# Tuning a helical minibinder against a heavy metal transporter

A histidine in a loop stood out at this site on the target, a heavy metal transporter from Betaproteobacteria (possibly just one domain of it). The rest of the site offered small hydrophobic side chains, lysines, a serine and several acidic residues.

Target sequence: MIAFEVNDMTCGHCVSTITKALKAVDHAAKVQIDLATHRVLVEPNSADADELAEAIKDAGYSPTPVAPTNVTTEKTTSSCCGCGSR

Starting binder, 91 residues: SPARMIARMIFEAAMRGDHRLMIRAIEMLQSPEVIEEAARELARMIKAQGPRAEAVAERVFEEQQKVYKRLSSEDRRNLRQMNIHLMDYLN

Co-folded model of the target and the binder:
């Protein structure tokens, strides 16, 4: 599993754009994006981290590789942005 | 048209497992118009497979991935753009 921090990702449109960009590289990859933490988690089928980062950059975003957290569960303390997520 | 020829090359390369033909076809994606038109033509060829279209699409993406690391950065960008259009046309 490969993780990026993408701090310039701010809305659901960004999620769709980044997901399409990653699928254009590795169609079989599983992609999870968390706007609250600005994290993009990818379970690649055949791509590596450099290829995925290149795709995110080409989509217009600034990925930074990070260690994948063991992650994707709701065990972390939830926080919301200022938009009121109730 | 050059887009139709490129789409045919990609389709045939994927079906035959011909990685050199795949690379040559991708290298011909040189303008935004050609990229989008090739995606449209490739989608048409895939949909023409009828009940097998989904399996053929998967084969095309799979064979592209096998050559991806051998492409230049520019060719990778152009392939990504074509695949974005292709996914839109297949849906």

All the structures and binding effects here came from computation, and none was measured.

In the starting model, binder helix 4 placed F61 against target H27, Q65 against target D26 and Y68 against target V25 and E51, while its K69 formed salt bridges with target D48 and E51. From binder helix 5, R77 paired with target D58, R80 with target E54 and D58, and D88 with target K20. Binder N83 and M87 rested on target A24.

## 1. F61Y and Q81F

The predicted effect of F61Y with Q81F on binding was negative. The tyrosine sat against target H27 as the phenylalanine had, so its hydroxyl brought no new partner. Binder Q81 had only grazed target D58, and F81 made no lasting contact. An unsatisfied hydroxyl or an exposed hydrophobic ring could have been costly, but the contacts did not settle it.

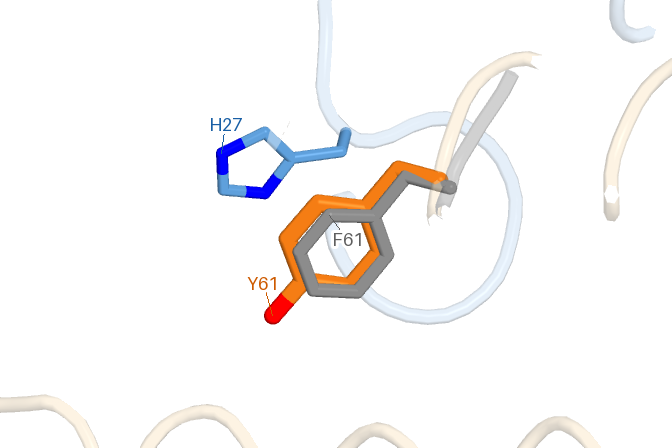
F61Y beside target H27, with the old side chain in gray, the new one in orange and target residues in blue. Only one of the repeated predictions is pictured each time, with dashes for its possible hydrogen bonds; some don't hold up in repeat predictions, and the text doesn't count them.

## 2. F61S and K69H

For F61S with K69H, predicted affinity went sharply down from the starting design. The binder could no longer be placed reliably on the target. Serine offers little to replace a ring lying on target H27, and histidine, shorter than lysine and mostly neutral, is a weak partner for target D48 and E51. Either loss may have been responsible.

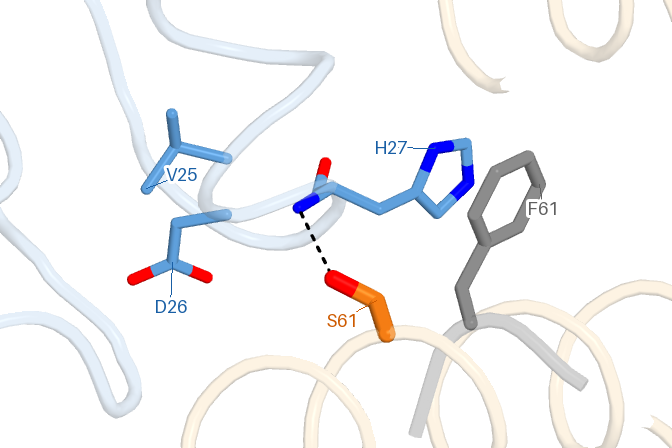
F61S with target V25, D26 and H27.

## 3. M22L

Modelled binding strength for the M22L variant seemed about level with the starting design. This position lay on binder helix 2, and neither side chain kept a contact with the target. Trading similar hydrophobic residues away from the interface apparently mattered little, and the swap was not kept.

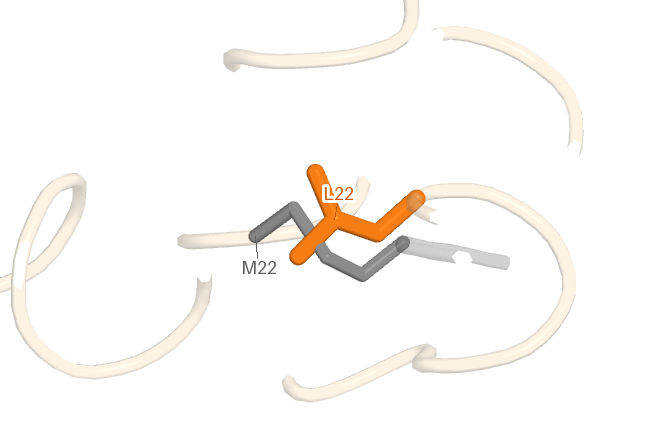
M22L, with no target residue close enough to draw.

## 4. R77N and I84V

The binder received R77N and I84V, and the computed outcome was a steep decline, with no dependable bound structure. Binder R77 had lain against target D58 and paired with its charge, which a short, neutral asparagine cannot do. Binder I84 had only brushed target K20 and A24. The lost charge was a plausible cause, though the smaller valine may also have contributed.

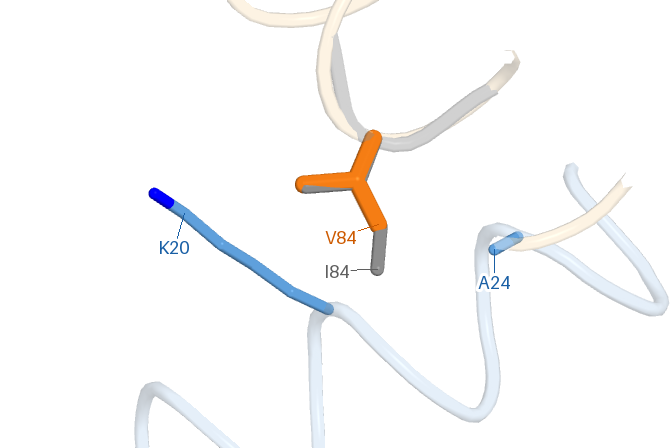
I84V laid onto the earlier design's pose, with target K20 and A24.

## 5. F61N and Y68V

Following F61N and Y68V, the binder was expected to hold the target less tightly, and its placement became uncertain. These swaps removed the rings that had covered target H27, V25 and E51. Asparagine and valine offer less packing surface, and neither favors a helix, so both the fit and binder helix 4 itself may have suffered.

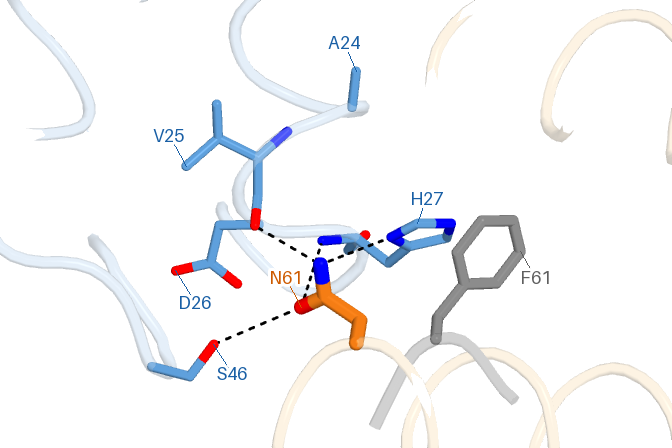
F61N with target A24, V25, D26, H27 and S46.

## 6. E58L and F61L

The computed effect of E58L with F61L was strongly negative. Binder E58 had skimmed target H27 while binder F61 packed against it, and the variant gave no trustworthy arrangement to compare. Leucine may be a poor substitute for a flat ring beside histidine, but losing the glutamate could also have hurt. The starting sequence remained the best design so far.

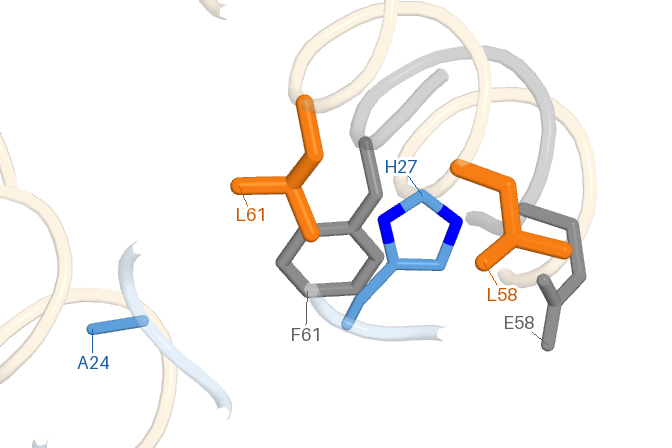
F61L and E58L with target A24 and H27.

## 7. Q65R and K69R

With Q65R and K69R, predicted affinity went up. Binder Q65 had simply leaned on target D26. R65 instead hydrogen-bonded to the backbone and side chain of target S46, packed against target A47 and formed a salt bridge with target E51. Binder R69 kept the lysine's links to target D48 and E51 and added a hydrogen bond to the target S46 backbone. Binder I84 also settled onto target K20.

Arginine's broad guanidinium group can donate hydrogen bonds in several directions, which probably suited a loop flanked by acidic residues. Both swaps were carried forward and shared the credit.

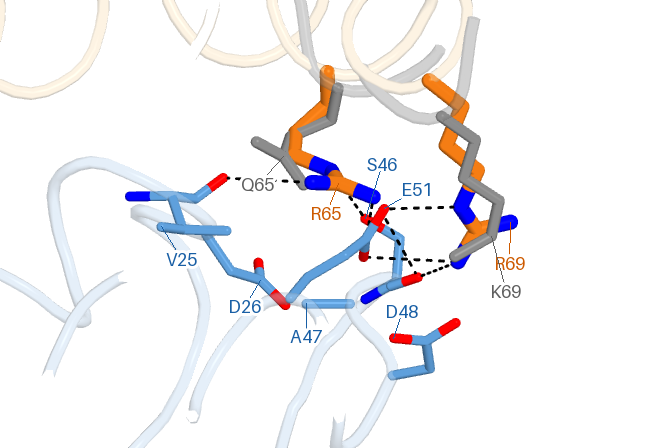
Q65R and K69R with target V25, D26, S46, A47, D48 and E51.

## 8. I84T

Predicted binding for the I84T variant looked weaker than for the best design so far. Threonine still touched target K20, as isoleucine had. The partner was unchanged, so the likely difference was in quality: a smaller, polar side chain would cover the lysine's hydrocarbon stem less well.

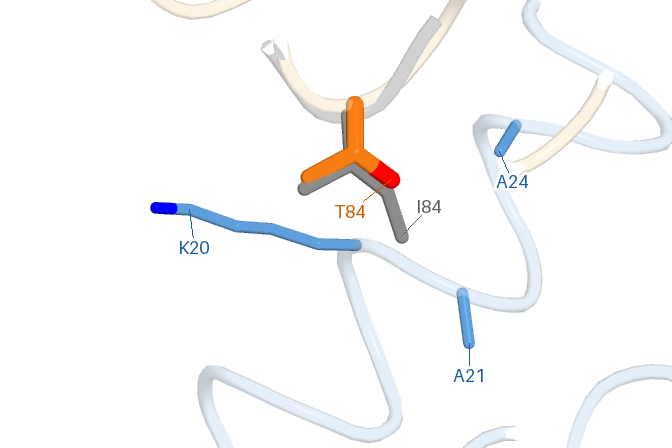
I84T with target K20, A21 and A24.

## 9. R65K and M87F

R65K and M87F were made together, and modelled binding fell a long way, leaving no reliable complex. Binder R65 had engaged target S46, A47 and E51, while binder M87 had stretched across target K20, K23, A24 and H27. Lysine has less hydrogen-bonding capacity, and a rigid ring might not fit where flexible methionine did. This variant could not separate those possibilities.

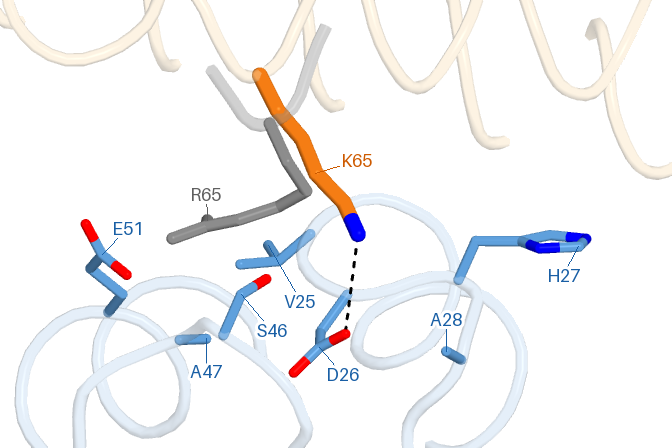
R65K with nearby target residues, including V25, S46, A47 and E51.

## 10. R69N and R80K

After R69N and R80K, the binder was predicted to bind far less tightly, and no convincing docked position emerged. Asparagine lacks the reach and charge that binder R69 had used at target D48 and E51. Binder R80 had lain across target A24, V25 and A55 while pairing with target E54 and D58, and lysine may have filled that space poorly despite keeping the charge.

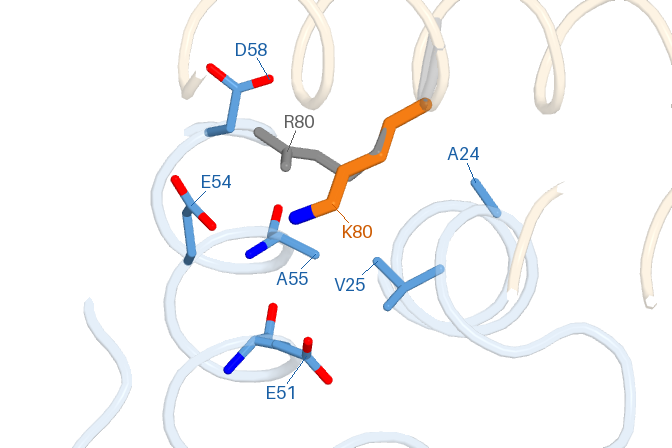
R80K laid onto the earlier design's pose, with target A24, V25, E51, E54, A55 and D58.

## 11. N83F

N83F had a negative effect on predicted binding. Binder N83 had both touched target A24 and hydrogen-bonded to its backbone, whereas phenylalanine kept only the packing. Binder Q64 picked up a hydrogen bond to the target V25 backbone, apparently without making up the difference. Even beside a hydrophobic side chain, exposed backbone can call for a polar partner.

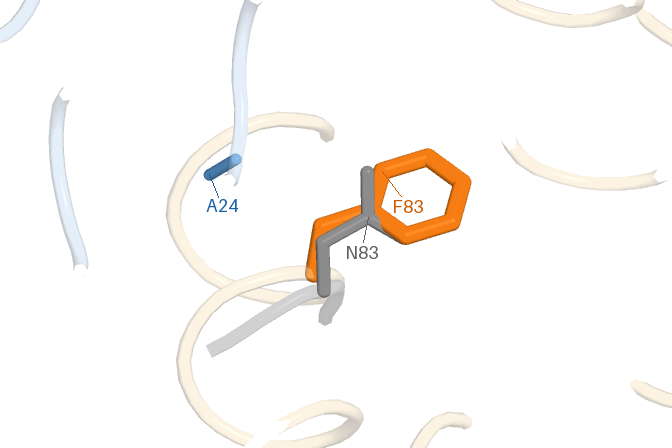
N83F with target A24.

## 12. Y68W

For Y68W, computed affinity came out roughly flat. Tryptophan lay against target V25 and E51 just as tyrosine had, suggesting that either aromatic could cover this patch and that the larger ring added little. Tyrosine stayed.

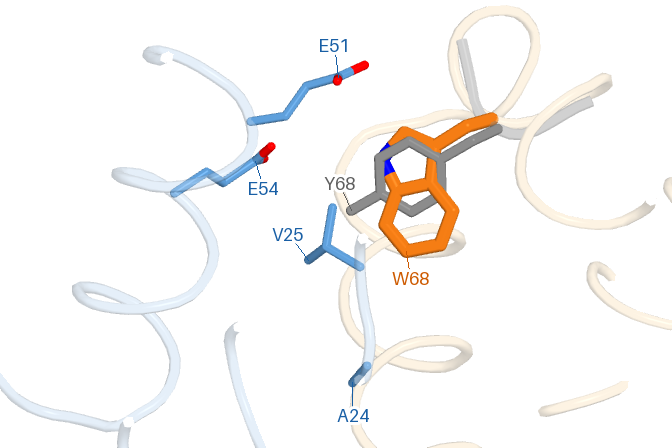
Y68W with target A24, V25, E51 and E54.

## 13. E36R and E62A

The variant carrying E36R and E62A appeared, in the prediction, to bind more strongly than the best design so far. Neither position, on binder helices 3 and 4 respectively, held a target contact before or after, so contacts did not explain the gain. A more positive binder might suit this acidic site, and alanine might steady its helix. Both swaps were kept.

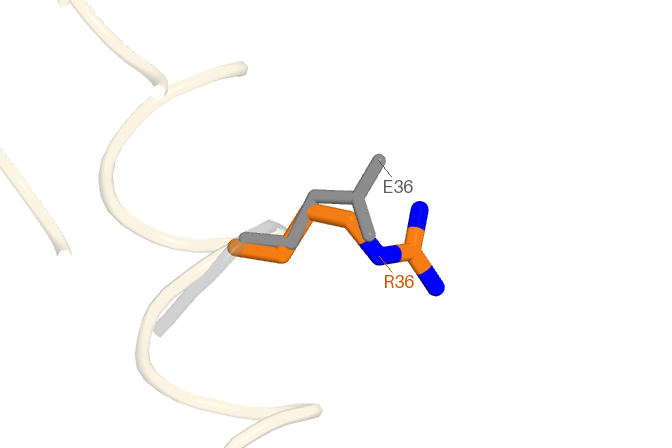
E36R, with no target residue near enough to show.

## 14. R69Y and S73D

R69Y and S73D went into the binder, and the result was a large decline in predicted binding. Tyrosine still rested on target E51 but lost the salt bridges to target D48 and E51 and the hydrogen bond to target S46. Binder S73 had faintly touched target E54, whereas D73 had no stable contact, and binder I84 slipped off target K20. Removing a positive charge and adding a negative one near these carboxylates could each have hurt.

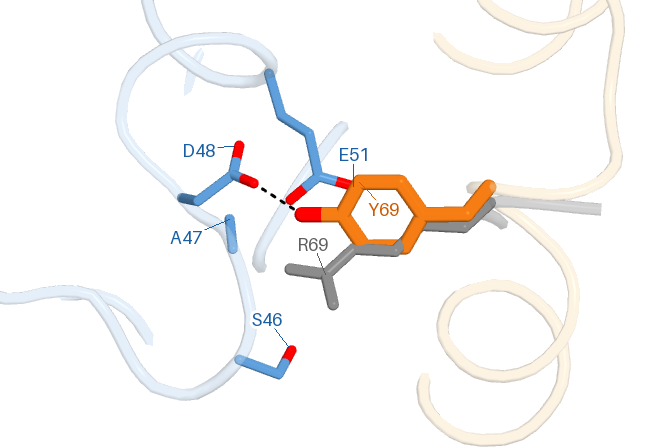
R69Y with target S46, A47, D48 and E51.

## 15. Y68Q and I84L

Following Y68Q and I84L, much weaker binding was expected, and the bound geometry was too uncertain to interpret. Glutamine removed the aromatic face that had met target V25 and E51, while leucine changed the branching next to target K20. Since tryptophan had been tolerated, loss of the ring was a reasonable suspect, but binder position 84 had also proved sensitive.

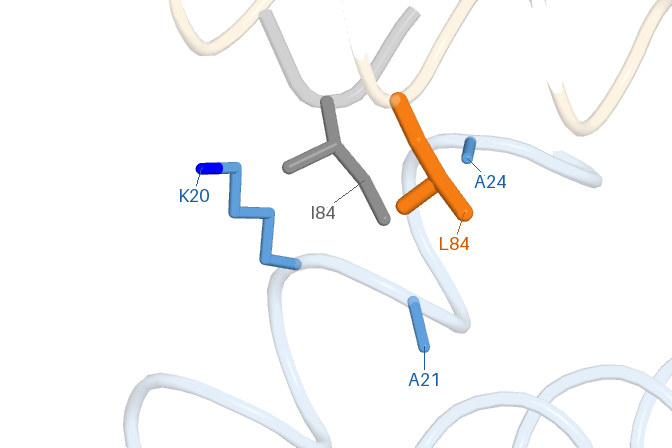
I84L with target K20, A21 and A24.

## 16. Q64N

The modelled effect of Q64N on binding was positive. Neither amide held a steady contact with the target, but binder R65 gained packing against target V25, and binder I84 against target A24. The shorter side chain may have let the helices seat differently, making this an indirect benefit. The swap was carried forward.

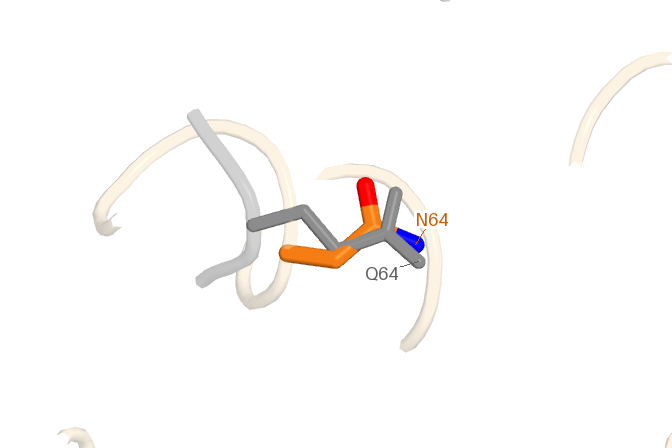
Q64N, with no target residue within drawing distance.

## 17. R65K

With R65K alone, predicted affinity dropped far below that of the best design so far. Lysine kept the salt bridge to target E51, the packing on target V25 and A47, and the bond to the target S46 backbone. It touched that serine but no longer hydrogen-bonded to its side chain. Elsewhere, binder I84 lost target K20, while binder R80 gained packing on target E54. Because charge was conserved, arginine's shape and hydrogen bonding were the likely difference.

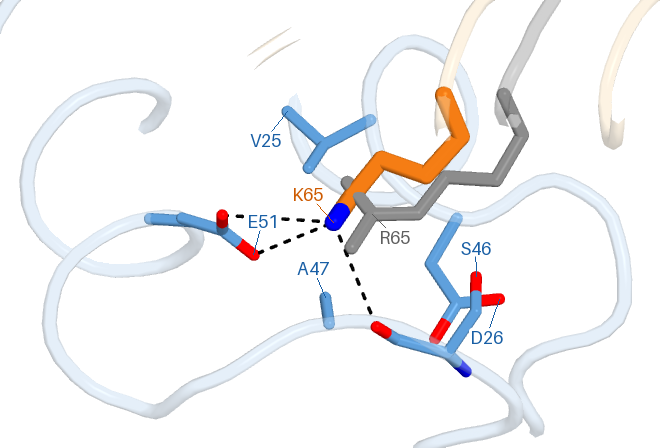
R65K with target V25, D26, S46, A47 and E51.

## The best design and what this target wants

Variant 16 was the overall best, carrying E36R, E62A, Q64N, Q65R and K69R. It was predicted to bind far better than the start, with a confidently modelled interface.

Final sequence: SPARMIARMIFEAAMRGDHRLMIRAIEMLQSPEVIREAARELARMIKAQGPRAEAVAERVFAENRKVYRRLSSEDRRNLRQMNIHLMDYLN

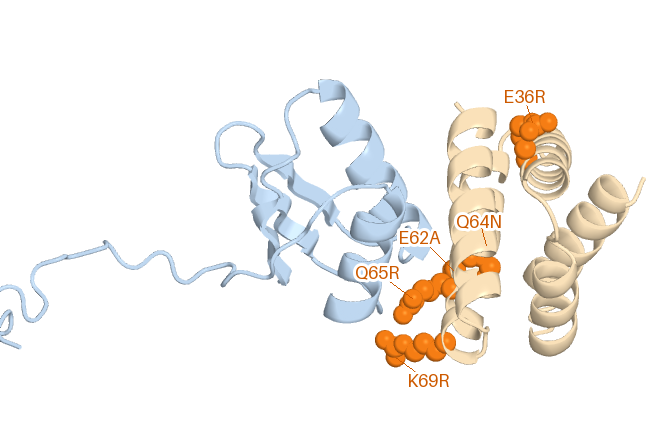
The whole final complex, with the target in pale blue, the binder in pale orange and side chains that differ from the start as orange spheres.

On binder helix 4, the predictions favored arginines at 65 and 69, combining hydrogen bonds to target S46 with salt bridges to the target's D48 and E51 patch. They favored tyrosine or tryptophan at binder 68, over target V25 and E51. Phenylalanine remained the choice at binder 61, against target H27, though it was never swapped alone.

On binder helix 5, they favored asparagine at 83 for the target A24 backbone and hydrophobic isoleucine at 84 for target K20 and A24. The best design also retained binder R77 and R80 at target D58, and flexible binder M87 along the target's K20 to H27 stretch, all tested only in paired swaps. Binder D88 paired with target K20 and was never varied. Away from direct contact, the predictions favored binder N64 and the combination of R36 and A62.

They argued against treating lysine as equivalent to arginine at binder 65, replacing a backbone hydrogen bond with bulk, or putting threonine at binder 84. Variants that stripped interface rings or positive charges facing the target's acidic residues were also consistently predicted to bind worse.